# Nanobody design against a Selenomonadaceae toxin

The target is the toxin component of a Selenomonadaceae toxin-antitoxin system.

Target sequence: MYQCFPSYDLRKIQQTGYFITRTALMSAAELGFDADGIHEVIASMEQSHFYKSMTSKYNHKVWQDVYHVPFGEYLLYIKFTANDIVSDFWLLSFKEK

Starting nanobody, numbered sequentially along the chain: EVQLVESGGGLVQPGGSLRLSCAASGYTFDDNLMGWYRQAPGKGREFVAAILNSVSIKYADSVKGRFTISRDNSKNTVYLQMNSLRAEDTAVYYCAANLDPLSDFAYWGQGTQVTVSS

Predicted structure:
């Protein structure tokens, strides 16, 4: 399923923090970003960078928000999710678009 | 079968310390979220701390600076070092694992009692 509006509040993600998956860490490192660099990019994000929200193909209850984020010479594909278990956000993807 | 077994709870005086352990089995102990939650009598379950990897750790505001979460993948174990304990930390502490953030499912241990009293 897809929708044209975010499932999660970007300001809340930026304020409360998020877990960075190993996949996101590895992909970011290939582009030269460490964890501090990732946090810097996430802090620079704006609502206008939102691209789409979609459900997982394995779980229709869990939404994923996709952003296309210009940062320096990069146009980045950044994807967040959340779940009720930890009541917190996850950075699932951090890669070049 | 996934199993989580907590240990290390007990009775301690205010200002004291305890170290909780959670031994995990039945899955690959690599890139999954492990955390601690607590529940005091008559209250809902409260987030305490969680660790995904060395750069992705979160604490509840009420425990920051006093509690430290860590993990040892070689022992399939996650730890919660609790320092400067207060009466309000009294609760049953539960270990939890989320193996896939997209699955909306967690495994829970049986809990270990922590009591902070004079």
């Amino acid at each position: 399923m897809y929708q044209c509006f975010p499932s999660y509040d970007l300001r809340k993600i930026q304020q409360t923090g998020y877990f960075i998956t190993r996949t996101a860490l590895m992909s970011a490192a290939e582009l030269g970003f460490d964890a501090d660099g990732i946090h810097e990019v996430i802090a620079s994000m704006e609502q206008s960078h939102f691209y789409k929200s979609m459900t997982s193909k394995y779980n229709h209850k869990v939404w994923q928000d996709v952003y296309h984020v210009p940062f320096g010479e990069y146009l980045l594909y950044i994807k967040f999710t959340a779940n009720d278990i930890v009541s917190d956000f996850w950075l699932l993807s951090f890669k070049e678009k | 079968e996934v199993q989580l077994v907590e240990s290390g709870g007990g009775l301690v005086q205010p200002g004291g310390s305890l170290r909780l352990s959670c031994a995990a089995s039945g899955y690959t102990f690599d890139d999954n979220l492990m955390g601690w939650y607590r529940q005091a009598p008559g209250k809902g379950r409260e987030f305490v701390a969680a660790i995904l990897n060395s750069v992705s750790i979160k604490y509840a505001d009420s425990v920051k600076g006093r509690f430290t979460i860590s993990r040892d993948n070689s022992k399939n174990t996650v730890y919660l070092q609790m320092n400067s304990l207060r009466a309000e930390d009294t609760a049953v502490y539960y270990c939890a694992a989320n193996l896939d953030p997209l699955s909306d499912f967690a495994y829970w241990g049986q809990g270990t009692q922590v009591t902070v009293s004079s």

All structures and binding effects here were computed, and only experiments could confirm them.

Trial 1. Changing binder serine 56 to histidine and proline 101 to tyrosine greatly reduced predicted binding. In the reference, Ser56 (CDR2) touched target Phe19 and hydrogen-bonded to the Ile20 backbone, while Pro101 (CDR3) rested against target Trp90 and Leu92. The variant could not be placed reliably, perhaps because the larger rings did not fit.

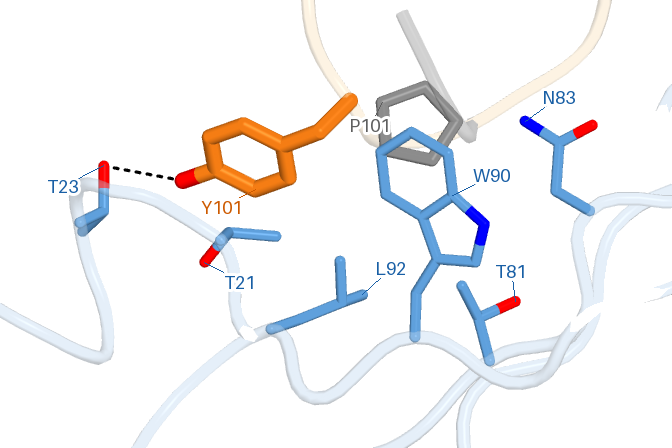
Proline 101 to tyrosine near target Trp90 and Leu92, with the old side chain gray, the new one orange and target residues blue. These views use one predicted model apiece and draw its polar contacts as dashes; the text goes by what most predictions agree on, which may be fewer bonds.

Trial 2. With aspartate 31 to leucine and leucine 33 to valine, both in CDR1, the design underperformed in silico. Asp31 had hydrogen-bonded to the backbone of target Arg22, which leucine's side chain cannot do. Leu33 had contacted target Phe19, Val86 and Trp90, a patch that shorter valine may struggle to reach. The new binding mode was uncertain.

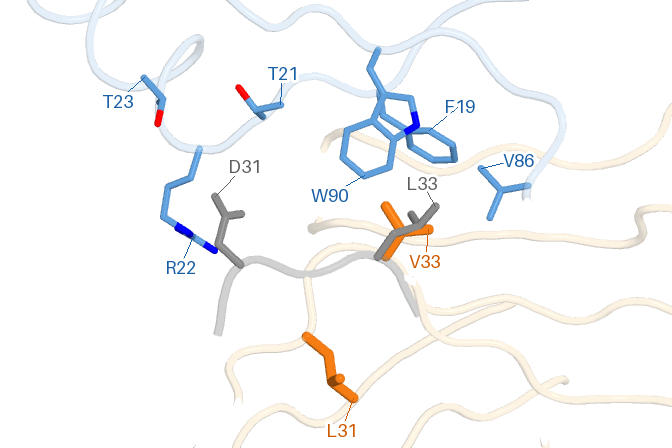
Aspartate 31 to leucine and leucine 33 to valine, with target Phe19, Arg22, Val86 and Trp90.

Trial 3. Serine 103 to threonine and alanine 106 to valine, in CDR3, left predicted binding essentially unchanged. Residue 103 still only grazed target Asn59, and residue 106 still met target Ile85. A few contacts disappeared elsewhere, and the reference was retained.

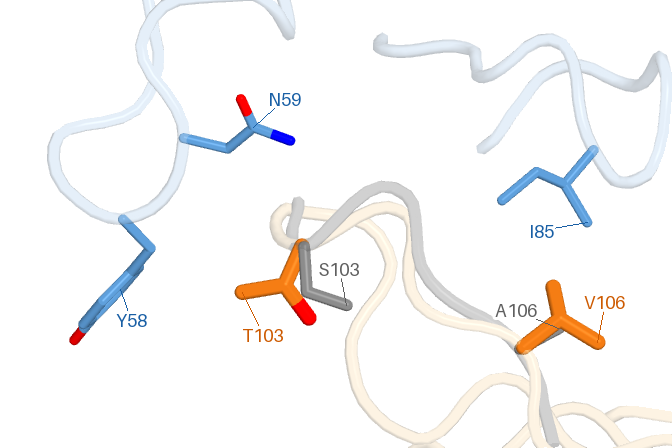
Serine 103 to threonine and alanine 106 to valine, with target Tyr58, Asn59 and Ile85.

Trial 4. Substituting binder asparagine 53 to tyrosine and serine 56 to glycine was expected to hurt binding. Both original CDR2 side chains had hydrogen-bonded to the backbone of target Ile20. No dependable pose emerged, possibly because those polar anchors were gone.

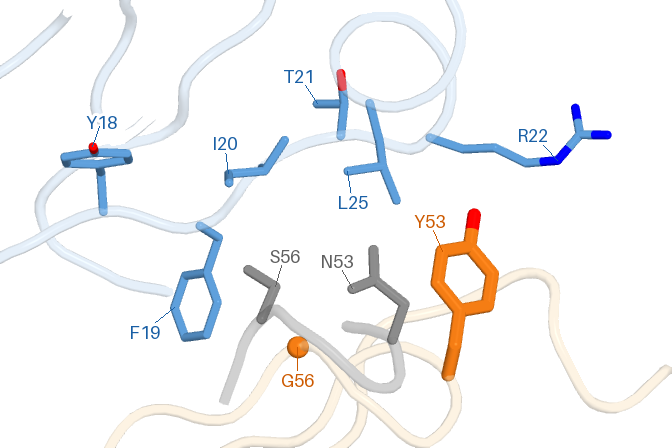
Asparagine 53 to tyrosine and serine 56 to glycine, with target Phe19, Ile20 and Arg22.

Trial 5. After leucine 52 to phenylalanine and lysine 58 to tyrosine, in CDR2, the modelled interface deteriorated sharply. Leu52 had lain against target Phe19 and Trp90, and Lys58 had formed a salt bridge with target Asp88, which uncharged tyrosine cannot reproduce. The variant's position was too uncertain to assign contacts.

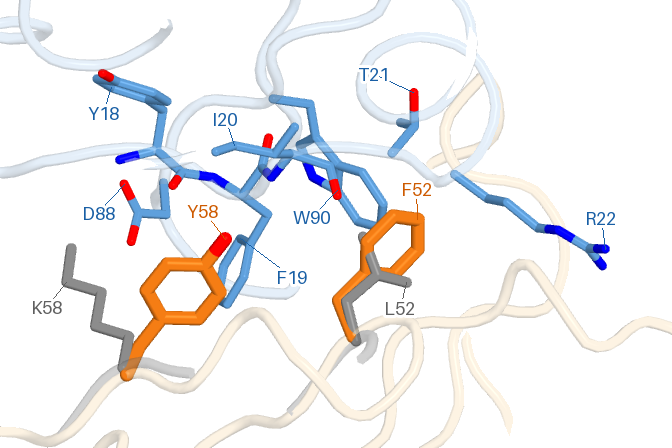
Leucine 52 to phenylalanine and lysine 58 to tyrosine, laid onto the earlier pose, with target Phe19, Asp88 and Trp90.

Trial 6. Asparagine 98 to leucine and leucine 102 to phenylalanine, in CDR3, greatly improved predicted binding. Asn98 had only skimmed the target, whereas Leu98 settled against its Asn83, Val86 and Trp90. Phe102 kept leucine's contacts with target Ser56, Asn59 and Gln64, left Thr81, and reached Tyr58, Val62 and Leu92. Fuller nonpolar packing probably helped, though neither substitution was tested alone. This design became the reference.

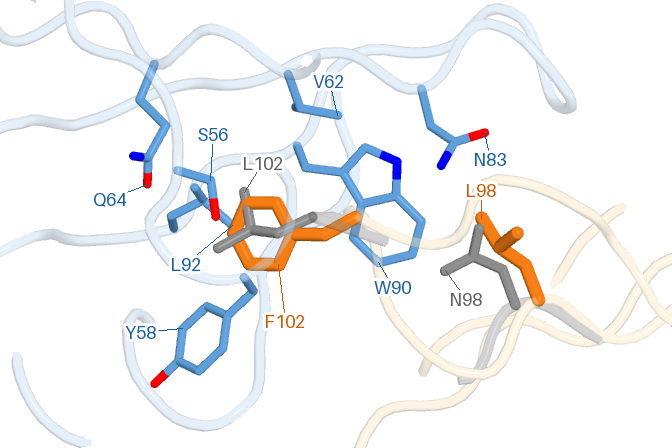
Asparagine 98 to leucine and leucine 102 to phenylalanine, with target Tyr58, Val62, Asn83, Trp90 and Leu92.

Trial 7. Serine 54 to alanine and phenylalanine 105 to serine made no appreciable difference in silico. Before and after, residue 54 (CDR2) had no stable target contact and residue 105 (CDR3) only brushed target Ile85. The reference stayed.

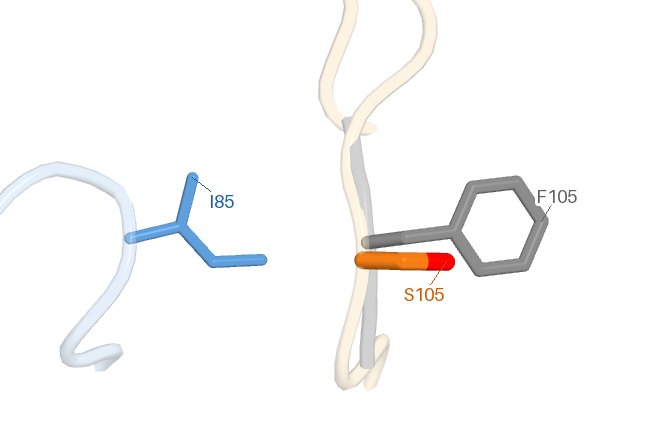
Phenylalanine 105 to serine, with target Ile85.

Trial 8. With leucine 33 to isoleucine and serine 103 to glycine, predicted binding fell steeply. Leu33 had fitted against target Phe19, Val86 and Trp90, and the Ser103 backbone had hydrogen-bonded to target Asn83. The variant gave no trustworthy pose. Isoleucine's different branching may have spoiled the fit, or glycine may have loosened CDR3.

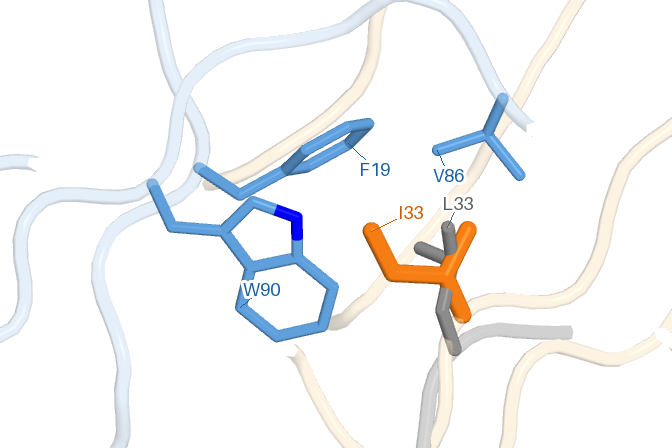
Leucine 33 to isoleucine, with target Phe19, Val86 and Trp90.

Trial 9. The design carrying aspartate 31 to serine and valine 55 to glycine underperformed the reference in silico. Residue 31 let go of target Arg22, and residue 55 (CDR2) lost the target's helical Leu25 and Ala35. Binder Asn53 traded its hydrogen bond to target Ile20 for one to Arg22. The smaller residues apparently could not reach their former partners.

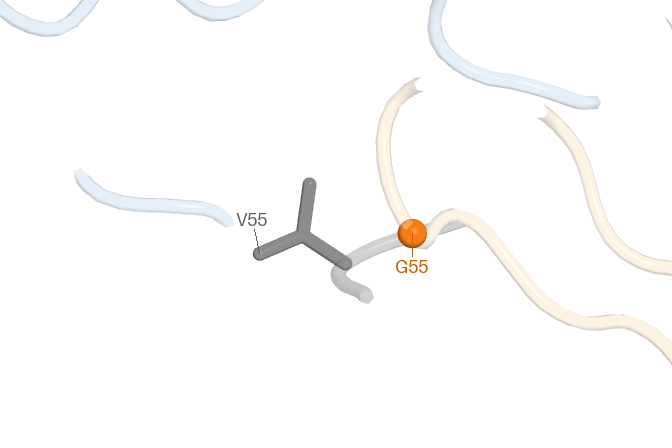
Valine 55 to glycine, with the old binder laid onto the new pose and no target residue near enough to draw.

Trial 10. When aspartate 31 to threonine accompanied phenylalanine 102 to leucine, the modelled interface deteriorated greatly. Thr31 did not hold target Arg22. Leu102 kept target Val62 and the backbone hydrogen bond to Asn59, but lost Ser56, Tyr58, Gln64 and Leu92, suggesting that the broad ring covered this site better.

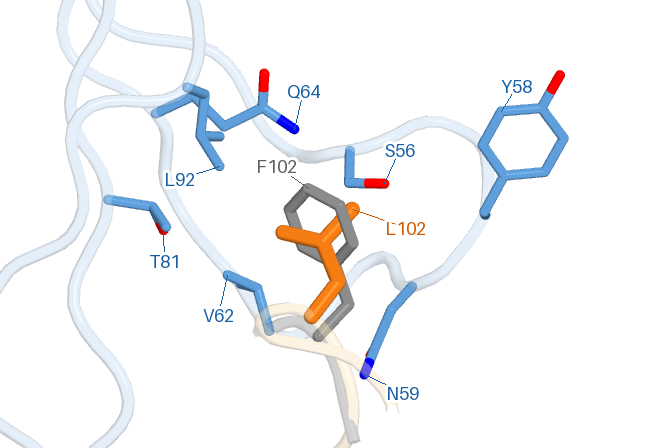
Phenylalanine 102 to leucine, with target Ser56, Tyr58, Val62, Gln64 and Leu92.

Trial 11. Binder serine 56 to lysine with alanine 106 to phenylalanine was expected to hurt binding badly. Ala106 had been marginal to target Ile85, whereas Ser56 had engaged target Phe19 and Ile20. As with histidine and glycine at 56, the pose was unreliable, hinting that this spot needs a small hydrogen-bonding side chain.

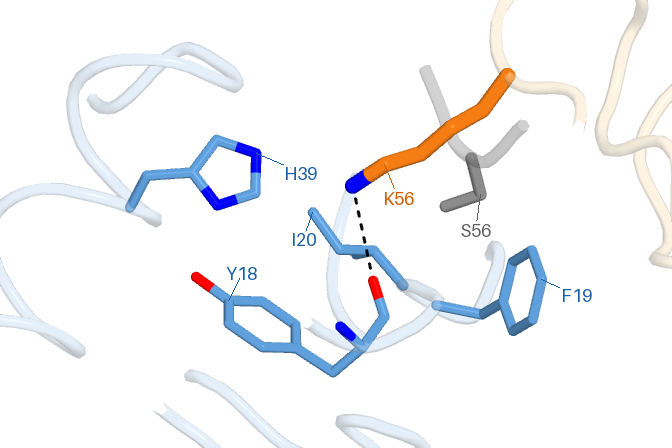
Serine 56 to lysine, with target Tyr18, Phe19, Ile20 and His39.

Trial 12. Aspartate 31 to phenylalanine and leucine 52 to phenylalanine strongly reduced predicted binding. Phe31 lost the hydrogen bond to target Arg22 and hardly met that residue. Phe52 kept target Trp90 but exchanged Phe19 for Thr21. Binder Asn53 lost its bond to target Ile20 and binder Ser56 left Phe19, so the extra bulk may have displaced CDR2.

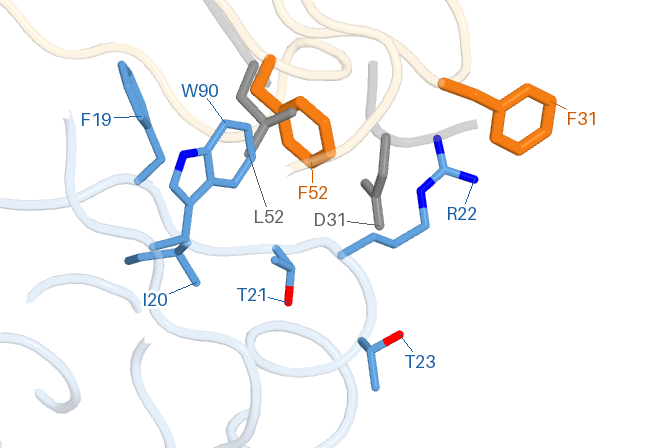
Aspartate 31 and leucine 52 to phenylalanine, with target Phe19, Thr21, Arg22 and Trp90.

Trial 13. With asparagine 32 to serine and phenylalanine 105 to serine, the design far outperformed the reference in silico. Residue 32 (CDR1) still lacked a stable target contact and residue 105 stayed peripheral to target Ile85, so their own contacts did not explain the gain. Neighbouring Asp31, however, gained a salt bridge with target Arg22, perhaps through a shift in CDR1. Ser105 had made little difference alongside Ala54, which pointed to Ser32 without isolating it. Both substitutions entered the reference.

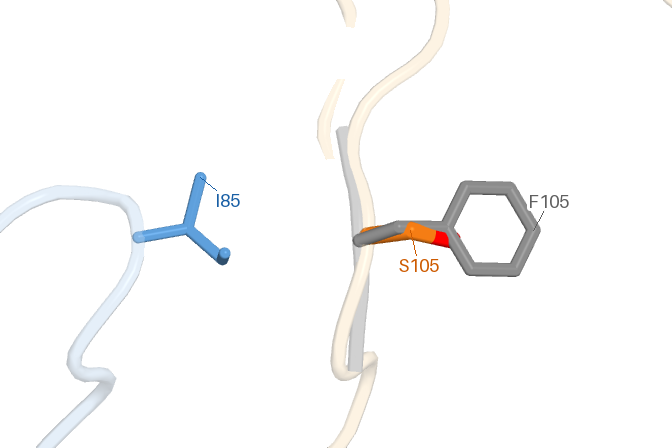
Phenylalanine 105 to serine, beside target Ile85.

Trial 14. Following leucine 98 to glutamine and proline 101 to valine, predicted binding dropped sharply. Polar Gln98 kept target Ile85 but lost Asn83, Val86 and Trp90. Val101 still met target Trp90 and Leu92, yet the backbone hydrogen bonds from binder residues 101 and 103 to target Asn83 vanished. Proline may have been holding the loop in shape.

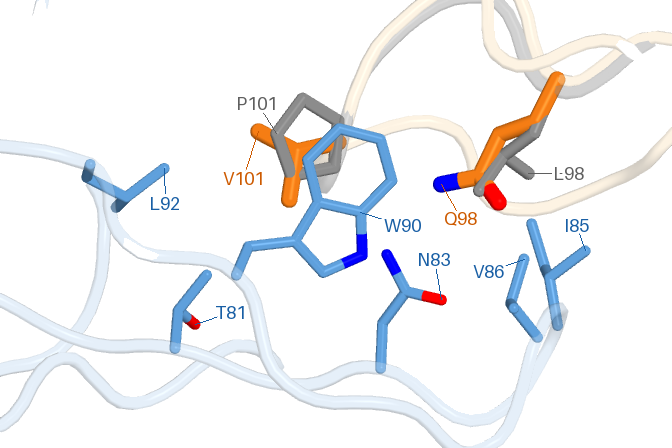
Leucine 98 to glutamine and proline 101 to valine, with target Asn83, Ile85, Val86, Trp90 and Leu92.

Trial 15. Leucine 33 to serine and serine 103 to aspartate made the modelled interface deteriorate severely. Asp103 preserved the backbone hydrogen bond to target Asn83, but Ser33 lost target Phe19 and Val86, keeping only Trp90. Binder Leu98 and Pro101 also shed contacts, consistent with an underfilled hydrophobic centre.

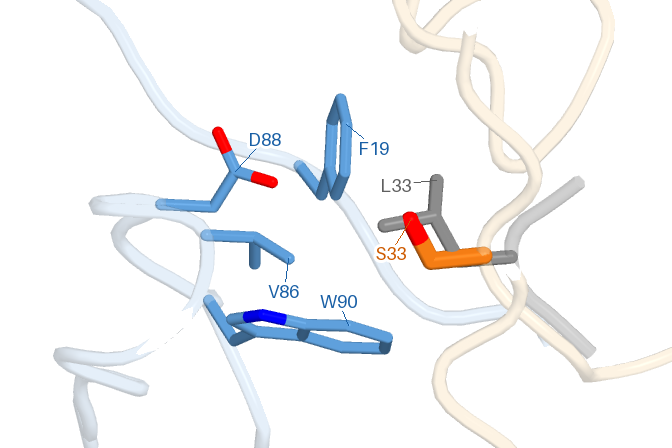
Leucine 33 to serine, with target Phe19, Val86, Asp88 and Trp90.

Trial 16. Changing both leucine 33 and leucine 52 to phenylalanine was expected to hurt binding substantially. Both rings kept the leucines' partners, and Phe52 added target Ile20 and Thr21, while binder Val55 lost target Ala35 and binder Leu98 lost target Ile85. These contacts did not clearly explain so large a decline, although crowding was plausible.

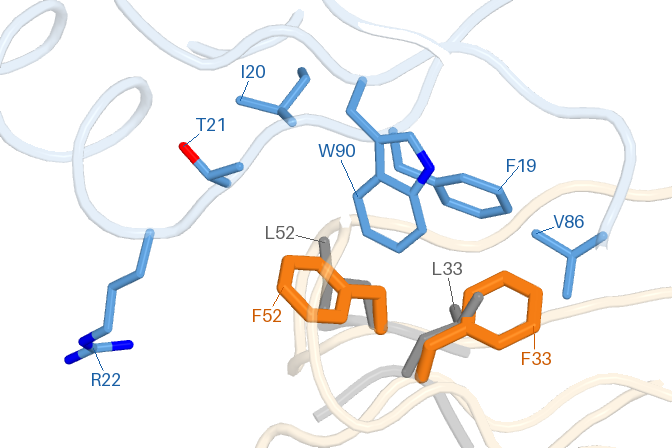
Leucines 33 and 52 to phenylalanine, with target Phe19, Ile20, Thr21, Val86 and Trp90.

Trial 17. Leucine 98 to asparagine and phenylalanine 102 to aspartate reduced predicted binding. Asn98 retained only target Ile85. Asp102 hydrogen-bonded to target Ser56 and kept Tyr58 and Asn59, but lost Val62, Gln64 and Leu92. The new polar bond evidently did not make up for the lost packing.

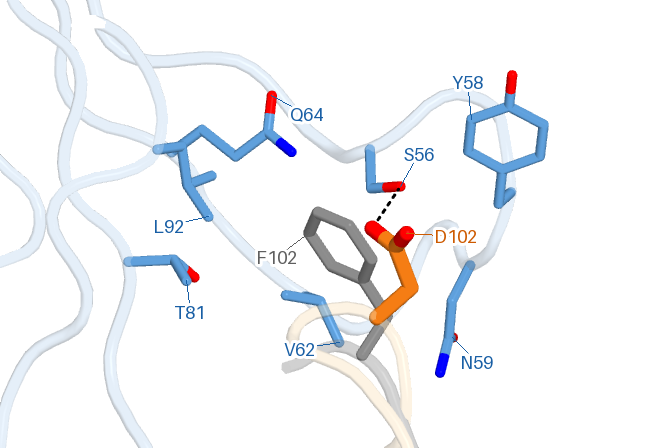
Phenylalanine 102 to aspartate, with target Ser56, Tyr58, Val62, Gln64 and Leu92.

The best design came from trial 13 and carried Ser32, Leu98, Phe102 and Ser105. Its interface was modelled with confidence, and it far outperformed the starting nanobody in silico.

Final sequence: EVQLVESGGGLVQPGGSLRLSCAASGYTFDDSLMGWYRQAPGKGREFVAAILNSVSIKYADSVKGRFTISRDNSKNTVYLQMNSLRAEDTAVYYCAALLDPFSDSAYWGQGTQVTVSS

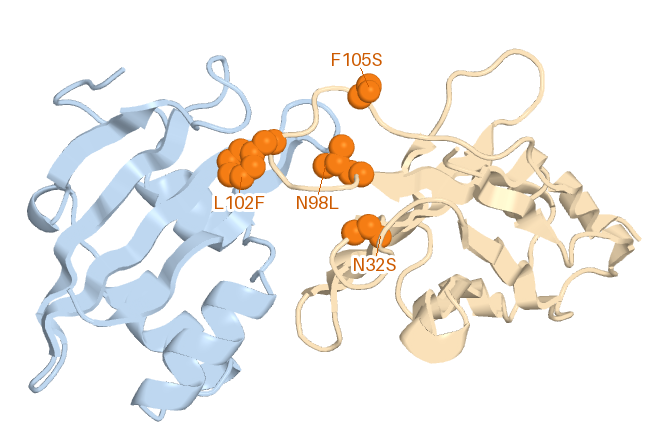
The final complex, with the target pale blue, the binder pale orange and side chains differing from the start as orange spheres.

Overall, the predictions favored a closely fitted hydrophobic centre: binder leucines at 33, 52 and 98 over target Phe19, Val86 and Trp90, with Pro101 against Trp90 and Leu92. They favored an aromatic ring at binder position 102, beside target Tyr58, Val62 and Leu92, and Val55 against target Leu25 and Ala35. Around these, the preferred polar anchors were binder Asp31 with target Arg22, binder Lys58 with target Asp88, and binder Asn53 and Ser56 with the target's Ile20 backbone. The CDR3 backbone added hydrogen bonds to target Asn59 and Asn83.

The predictions disfavored designs that resized or rebranched Leu33, enlarged Leu52, put polar side chains at 98 or 102, or replaced Asp31, binder Ser56 or Pro101. Because substitutions always came in pairs, each single-position preference remained an inference.